# Fitting a nanobody to a helical face of arsenate reductase

This site on Rhodocytophaga arsenate reductase mixes two kinds of chemistry. Two helical stretches expose small, aliphatic and aromatic residues among lysines, arginines and acids, so a binder has to cover the nonpolar surface while leaving the charges either paired or in water. All structures and outcomes here are computer predictions, and none comes from an experiment.

Target sequence: MDFNKDTVLIIYKGNSRSDKEGYGYASALKPHVHDIDVTKEPLTSTQIKEIADKLGVDVEALVDKESDIYKEEYTGMSFDASNWLNILSQKPGLLRTPIIFDGENGHIFESGRDVIKYGTTQKGM

Starting nanobody (VHH): QVQLQESGGGLVQPGGSLRLSCAASGSTISNYAVGWYRQVPGKERELVATINVNGGTWFADSARGRFTISRGNAKNTVYLQMNNLKPEDTAVYYCWSIRANYFNSITWGQGTQVTVSS

The two are predicted to dock like this:
């Protein structure tokens, strides 16, 4: 994926009202938008690993443990990074979203509404 | 430093139209992305519409098809045209701006009241 300064990269769930609001904010920030709706185009394991590396987090940090999928199918389970990459690539509903990159600087937001706070306070990565 | 002033709010009957203006001073609005929020007292803010520096637009589902957003760069103003208004559109509408590529430069307006009531 391309993490350049002129493009905002937006990783989101197109069926989420919250994520669509976050998209609205993020897409205004730069002249060019690269968006990925993971409900239509699931990320590959390679792309997920790249995202985690650019965020400086472990792959498990990308797992939405508040999602219904996690609570119903994965609560109390322990997996290594390789297993989480495979699971996330197959079940995009488990991915924490939205994820916004302003060039090399990325952030995982708890809700789309929080993306505006990033714009006002400059959350550093 | 850009300063923003909203205008064009008011009382309107359901099905009516209003055009909100976000007039900029102190800087040229064409260098900024602009958006509109609305706030109902006691409720969370809702992002309604945005326009980026290239003219790309975004609308919330609640506004899509009824609202349009446009730039009047010669007048240093951004407009929100609101058609087929519904009581649910009643809120204080705020514009905001952010300079492209500068996350920490956001500026907020003071708000304009829109009331949709029969």
């Amino acid at each position: 994926m391309d993490f350049n300064k002129d493009t905002v990269l937006i990783i989101y769930k197109g069926n989420s009202r919250s994520d669509k609001e976050g998209y609205g904010y993020a897409s205004a920030l730069k002249p060019h938008v690269h968006d990925i709706d993971v409900t239509k185009e699931p990320l590959t394991s390679t792309q997920i690993k790249e995202i985690a590396d650019k965020l400086g987090v472990d792959v498990e940090a990308l797992v939405d443990k508040e999602s219904d999928i996690y609570k119903e199918e994965y609560t109390g389970m322990s997996f290594d990074a390789s297993n989480w990459l495979n699971i996330l690539s197959q079940k995009p509903g488990l991915l924490r979203t939205p994820i916004i990159f302003d060039g090399e600087n990325g952030h995982i937001f708890e809700s789309g509404r929080d993306v505006i706070k990033y714009g006002t306070t400059q959350k550093g990565m | 430093q850009v300063q923003l002033q909203e205008s064009g709010g008011g009382l309107v009957q359901p099905g009516g139209s209003l055009r909100l203006s976000c007039a900029a001073s102190g800087s040229t609005i064409s260098n900024y992305a602009v958006g509109w929020y609305r706030q109902v007292p006691g409720k969370e803010r809702e992002l309604v519409a945005t326009i980026n520096v290239n003219g790309g637009t975004w609308f919330a589902d609640s506004a899509r098809g009824r609202f349009t957003i446009s730039r009047g760069n010669a007048k240093n103003t951004v407009y929100l045209q609101m058609n087929n208004l519904k009581p649910e559109d009643t809120a204080v509408y705020y514009c905001w701006s952010i300079r492209a590529n500068y996350f920490n430069s956001i500026t907020w307006g003071q708000g304009t009241q829109v009331t949709v009531s029969s």

Numbering runs sequentially along each chain and follows no antibody scheme. At the start, the nanobody's CDR2 lies along the target's E21 to P31 stretch, while CDR3 reaches from that stretch across to target I116. Framework residues E44, E46 and D61 form salt bridges with target R113, R17 and K20, respectively. Each step makes substitutions in the current lead, meaning the best nanobody so far, and is compared with it.

## The CDRs along the target's first helical stretch

Step 1 combines W58L in CDR2 with A100F in CDR3. W58 rests against target E21, Y23 and G24, while A100 only grazes target L29. The variant ranks far worse and has no reliable predicted pose. Leucine may be a poor replacement for a broad ring, or phenylalanine may crowd the loop, and the pair cannot separate these effects.

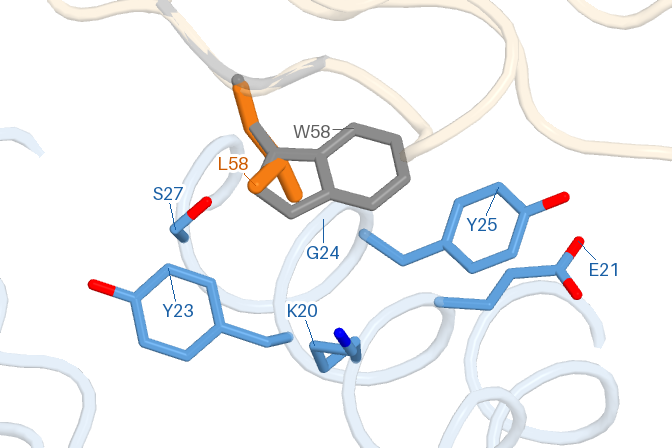
W58L is overlaid on the earlier pose, with the old side chain gray, the new one orange and target residues including E21, Y23 and G24 blue. Each close-up shows one of several predicted models, with close polar atoms joined by dashes; the description keeps to bonds found in a majority of the models.

Step 2 makes T50L and F103S. T50 in CDR2 touches target A28, and F103 in CDR3 lies against target L29, D102 and Y118. By the score, the result is far inferior. No dependable binding geometry emerges, and either extra bulk at 50 or lost packing at 103 could be responsible.

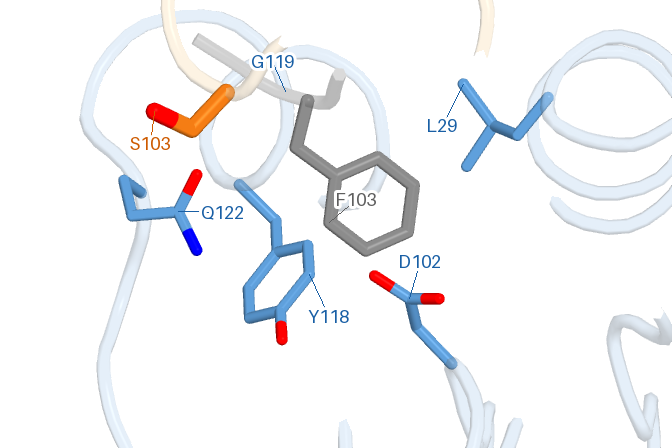
F103S is laid onto the earlier pose near target L29, D102 and Y118.

Step 3 tries W58N alone, replacing the ring that covers target E21, Y23 and G24. It ranks far worse, and the nanobody cannot be placed with confidence. Glycine has no side chain, so target G24 leaves a flat stretch of helix that a ring can cover. Small, polar asparagine probably cannot do that job.

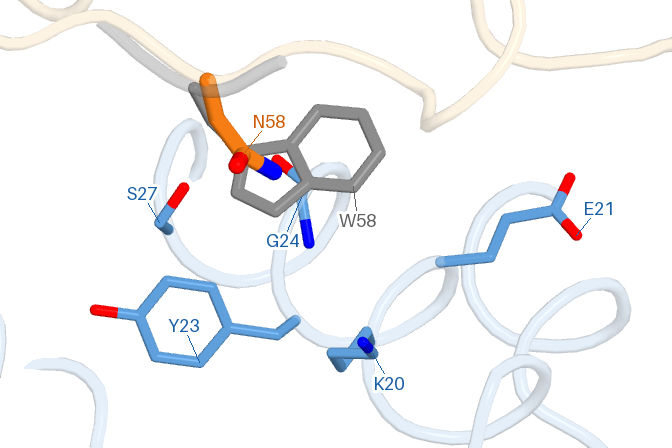
W58N is shown beside target E21, Y23 and G24.

Step 4 pairs A33L with N101Y. A33 in CDR1 sits against target A28. N101 in CDR3 makes a backbone-to-backbone hydrogen bond with target L29 and another hydrogen bond to target K30. This design is far inferior to the current lead and lacks a trustworthy pose. Both side chains grow, so crowding at either position is plausible.

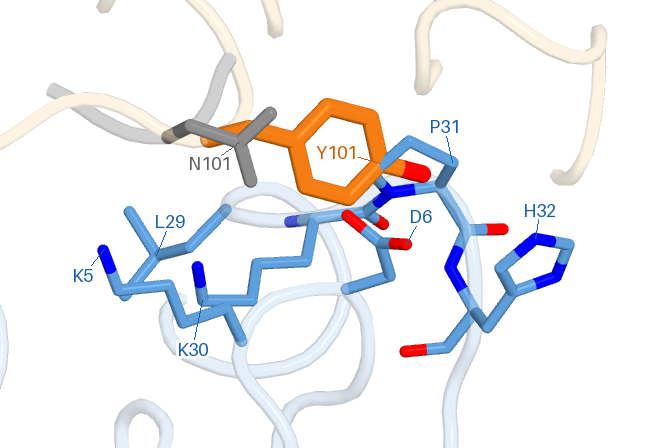
N101Y is superimposed on the earlier pose among target D6, L29, K30 and P31.

Step 5 introduces W58Y and F103L, changing the ring over target E21, Y23 and G24 and the ring against target L29, D102 and Y118. The ranking is essentially unchanged, so the starting design stays the current lead. Y58 covers target Y23 and G24 and hydrogen-bonds to the backbone of target K20. L103 only brushes target D102, G119 and T120, and nanobody W96 gains contact with target I116. This suggests that another aromatic can serve at 58 and that the ring at 103 is dispensable.

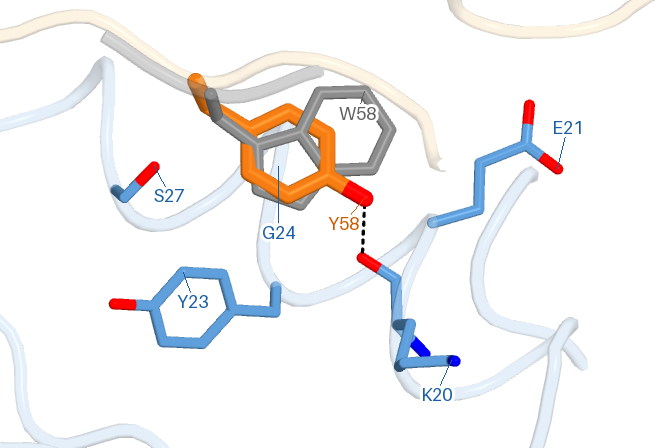
W58Y appears with target K20, Y23 and G24.

Step 6 tests A33V, enlarging the methyl group that meets target A28. The variant ranks far worse. With no credible pose to inspect, the likely explanation is that the space is too tight even for valine's small branch.

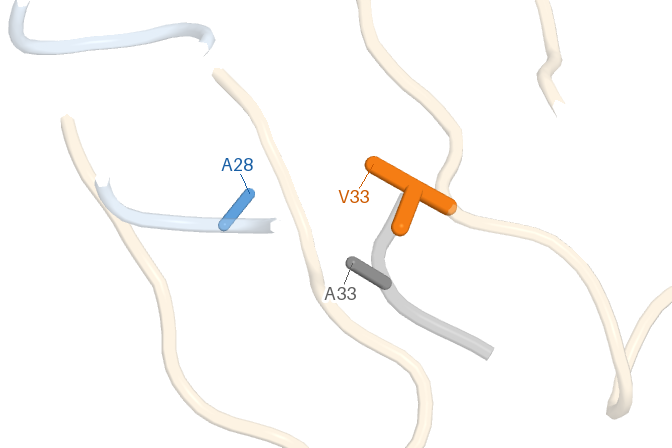
A33V is shown next to target A28.

## CDR3 and CDR2 around target L29 and the adjoining loop

Step 7 brings I51F in CDR2 and I106F in CDR3. I51 has no persistent target contact, while I106 touches target I116 and T120. The design ranks better and becomes the current lead, carrying both substitutions forward.

F106 now spans target Y25, L29 and I116, whereas F51 still makes no lasting contact. Elsewhere in the nanobody, N52 gains a hydrogen bond to the backbone of target S27 and W96 reaches target A28, although I98 loses target L29 and R45 approaches the like-charged target K117. A ring joining nonpolar residues from both helical stretches is the likeliest benefit, but an indirect contribution from F51 cannot be excluded.

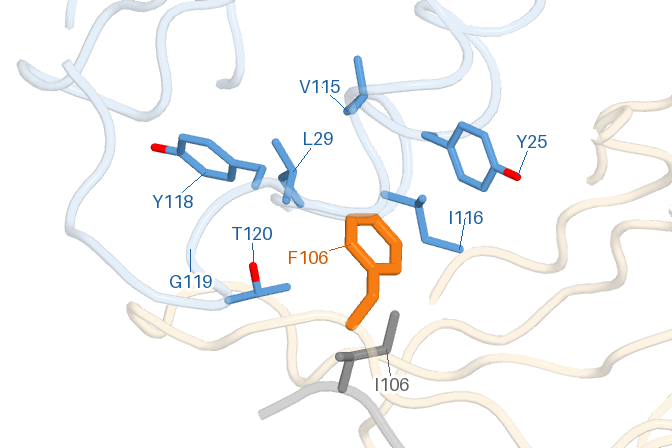
I106F is shown among target Y25, L29, I116 and T120.

Step 8 combines N54M and N101Y. N54 in CDR2 hydrogen-bonds to the backbone of target P31, and N101 pairs its backbone with that of target L29. The score puts this variant far below the current lead, and its placement is uncertain. N101Y has now appeared in two much poorer designs, which casts suspicion on it, though methionine also lacks the amide that N54 offers for hydrogen bonding.

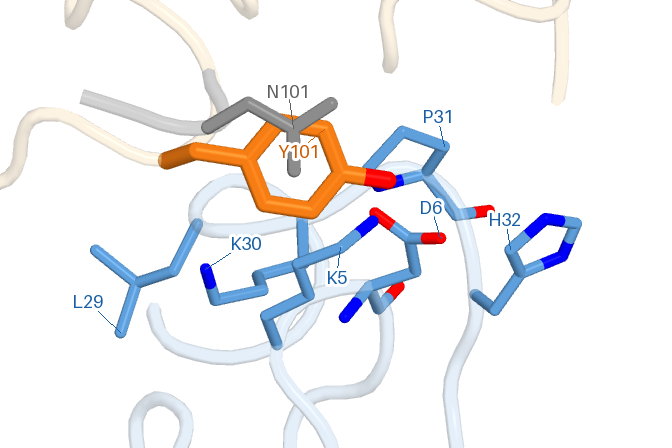
N101Y is overlaid on the earlier pose beside target L29, K30 and P31.

Step 9 makes V53N and A100S. V53 in CDR2 leans on target P31, and A100 lightly touches target A28, L29 and K30. The pair ranks far worse, with no well-defined complex. Both substitutions add polar groups near nonpolar surface, where shedding water may cost more than any new hydrogen bond repays.

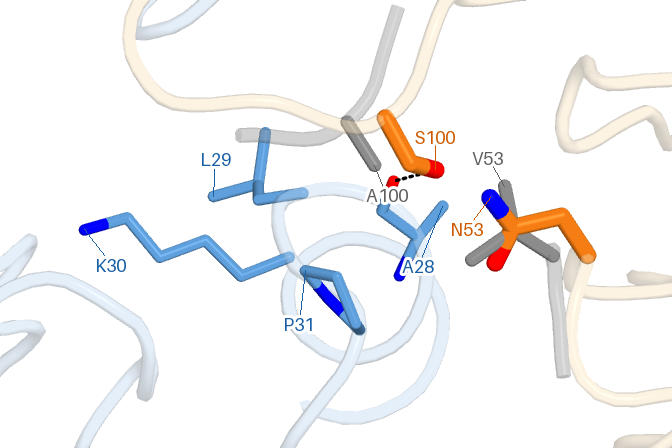
A100S and V53N appear with target A28, L29, K30 and P31.

Step 10 introduces N52T and F106V. N52 bonds to the backbone of target S27, and F106 covers target Y25, L29 and I116. The outcome is far inferior by the score, and no pose is reliable. Valine is probably too short to span that patch, but threonine may also give up the hydrogen bond at 52.

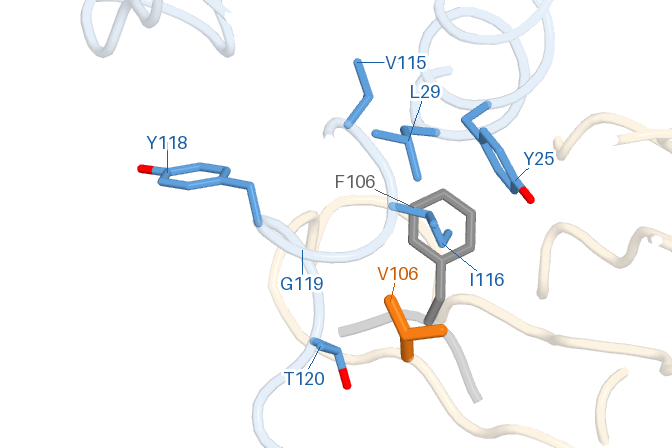
F106V is drawn with target Y25, L29 and I116.

Step 11 is the single substitution N101D, at the residue whose backbone bonds to target L29. It ranks far worse and leaves the binding mode unresolved. Aspartate is nearly the same size as asparagine, so chemistry is the probable cause: it loses the side-chain hydrogen-bond donor and puts a negative charge near target D6.

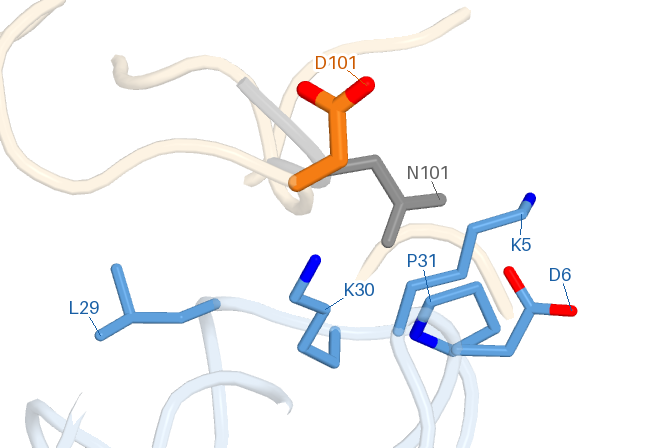
N101D is shown near target K5, D6, L29 and K30.

Step 12 tries F103Q, at a position with no consistent target contact in the current lead. The variant is superior by the score and takes over as the current lead. Q103 has no consistent contact either, but nanobody N101 gains a hydrogen bond to target D6 and packing against target K30. Glutamine may suit an exposed position and let CDR3 settle differently, though its own contacts do not explain the gain.

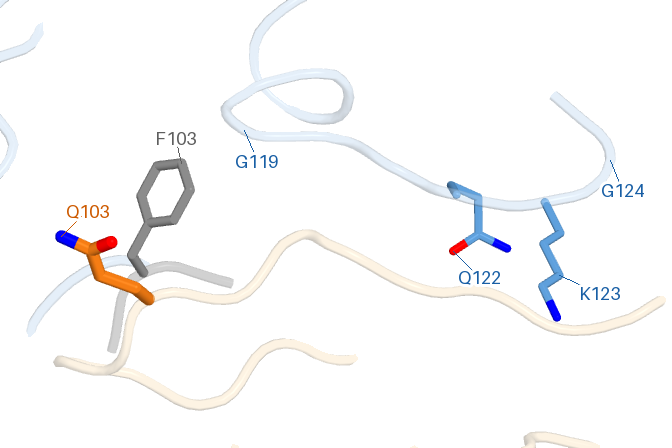
F103Q appears with target G119, Q122, K123 and G124.

## The surface around target G24 and A28, and the flanking CDR3 contacts

Step 13 makes A33Y, where alanine still meets target A28. This ranks far worse than the current lead, and the prediction yields no dependable arrangement. As with valine and leucine, lack of room is the simplest reading.

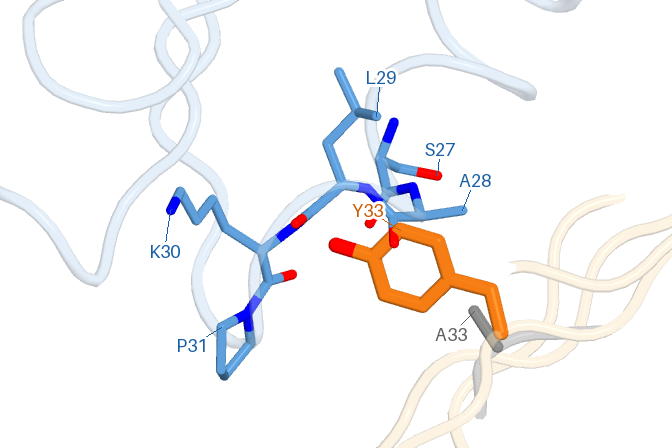
A33Y is laid onto the earlier pose beside target S27, A28 and L29.

Step 14 pairs W58F with I98V. W58 covers target E21, Y23 and G24, and I98 in CDR3 now touches target A28. The design ranks better, so both substitutions pass into the current lead.

F58 keeps target Y23 and G24 while giving up E21, and V98 keeps target A28. Framework Y37 gains contact with target M125 and framework W108 with target T120, while nanobody A100 loses target K30. Trimming two side chains without changing their character may let the framework sit closer, but neither substitution can be credited alone.

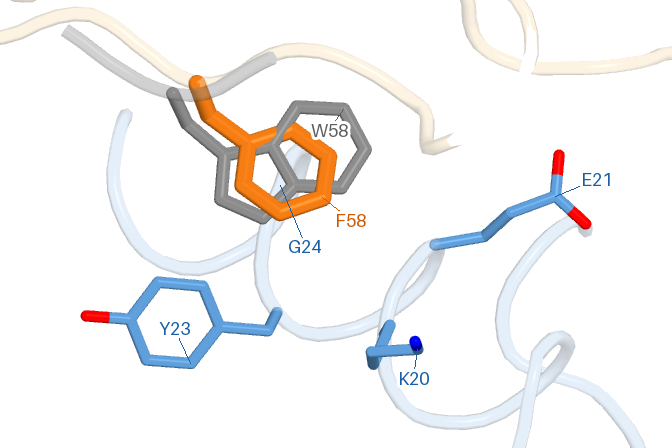
W58F is shown against target K20, E21, Y23 and G24.

Step 15 tests A33F, again at the alanine facing target A28. By the score it is far inferior, and no convincing pose results. Phenylalanine lacks tyrosine's hydroxyl yet also fails, which points to size as the problem shared by every replacement tried here.

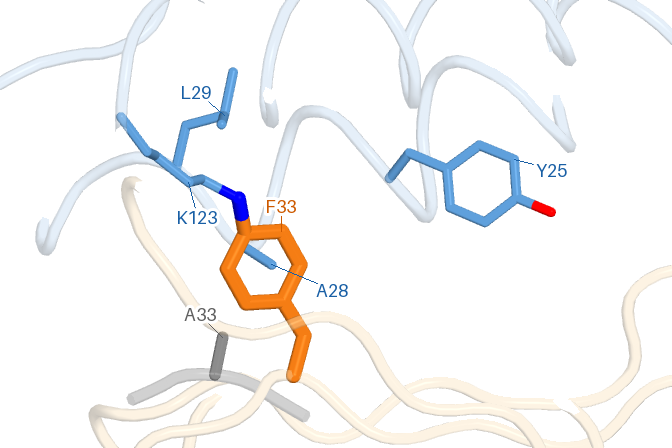
A33F is drawn with target Y25, A28, L29 and K123.

Step 16 combines F58T and W96R. F58 lies over target Y23 and G24, and W96 in CDR3 contacts target Y25, A28 and I116. The variant ranks far worse and cannot be positioned reliably. Two aromatic surfaces disappear together, and arginine would bring charge into a largely nonpolar patch, so either substitution could account for the drop.

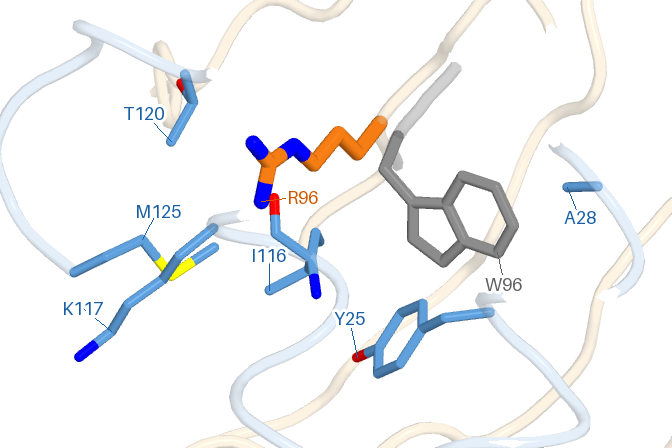
W96R is superimposed on the earlier pose among target Y25, A28, I116 and K117.

Step 17 makes N101G and F106P. N101 hydrogen-bonds to target D6, K30 and the L29 backbone, and rests against target K30 and P31. F106 covers target Y25, L29 and I116, and its backbone bonds to target T120. The result is far inferior, with no settled pose. Glycine removes the amide side chain, while proline removes both the aromatic ring and a backbone NH, so CDR3 plausibly loses contacts and shape at once.

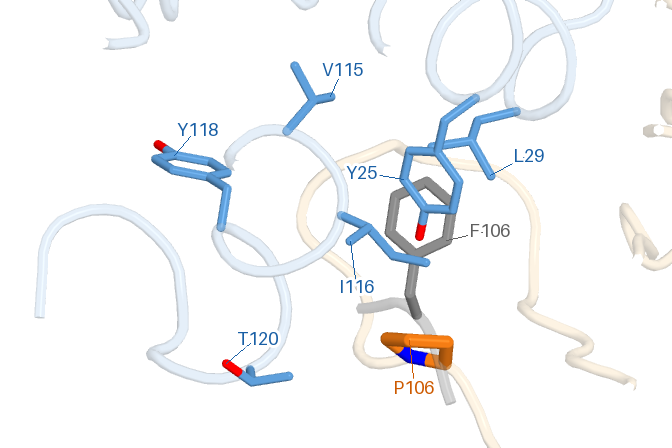
F106P appears beside target Y25, L29, I116 and T120.

Step 18 pairs F58W with N101G, changing the ring on target Y23 and G24 and the asparagine that engages target D6 and L29 through P31. It ranks far worse, and the current lead stands.

The nanobody adopts a shifted pose, in which W58 touches target K20, E21, Y23 and G24 and G101 makes no stable contact. Nanobody T50 and N52 gain packing with target A28, and N52 bonds to the backbone of target S27. However, Y37 loses target I116, R45 loses its salt bridge to target D114, and T50 loses its bond to the backbone of target G24. Since earlier leads tolerate W58, glycine at 101 is the likelier main cause, though it is not tested alone.

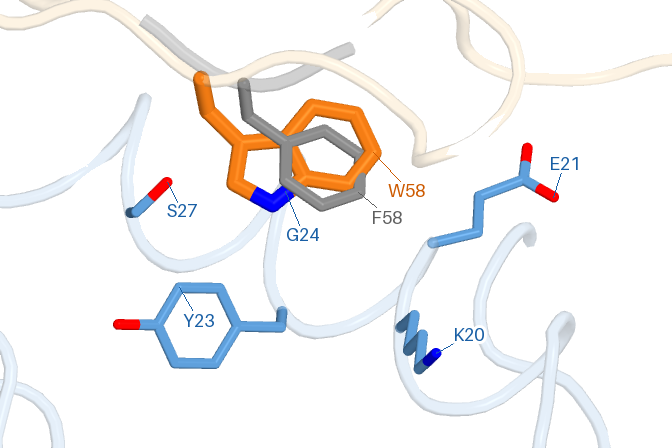
F58W is shown with target K20, E21, Y23 and G24.

## The interface as a whole

The best design overall comes from step 14 and carries I51F, W58F, I98V, F103Q and I106F. It ranks far better than the start, and its interface is predicted with confidence.

Final nanobody: QVQLQESGGGLVQPGGSLRLSCAASGSTISNYAVGWYRQVPGKERELVATFNVNGGTFFADSARGRFTISRGNAKNTVYLQMNNLKPEDTAVYYCWSVRANYQNSFTWGQGTQVTVSS

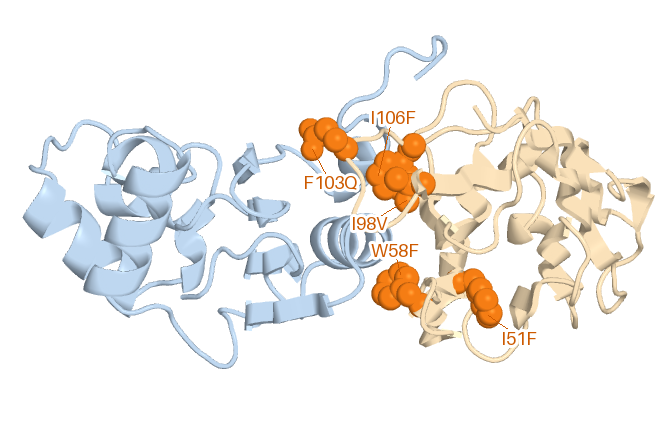
The whole final complex shows the target in pale blue and the nanobody in pale orange, with side chains that differ from the start as orange spheres.

The predictions favor aromatic side chains over this target's nonpolar surface. Nanobody W96 and F106 share target Y25 and I116, F58 covers target Y23 and G24, and the smaller V98 meets target A28. The framework extends this packing, with L47 on the first helical stretch and Y37 and W108 around target I116 and M125. At the polar margins, the favored design keeps N101 for hydrogen bonds to target D6, L29 and K30, and pairs nanobody E44, R45, E46 and D61 with target R113, D114, R17 and K20, respectively. Those salt bridges are never varied, so their individual value is unknown.

The predictions also favor alanine at nanobody position 33, and glutamine over phenylalanine at 103 once that position is out of contact. Single substitutions argue most clearly against extra bulk at 33, a small polar residue at 58 and a negative charge at 101. Paired substitutions suggest, less firmly, avoiding glycine or tyrosine at 101 and keeping the aromatic rings at 96 and 106.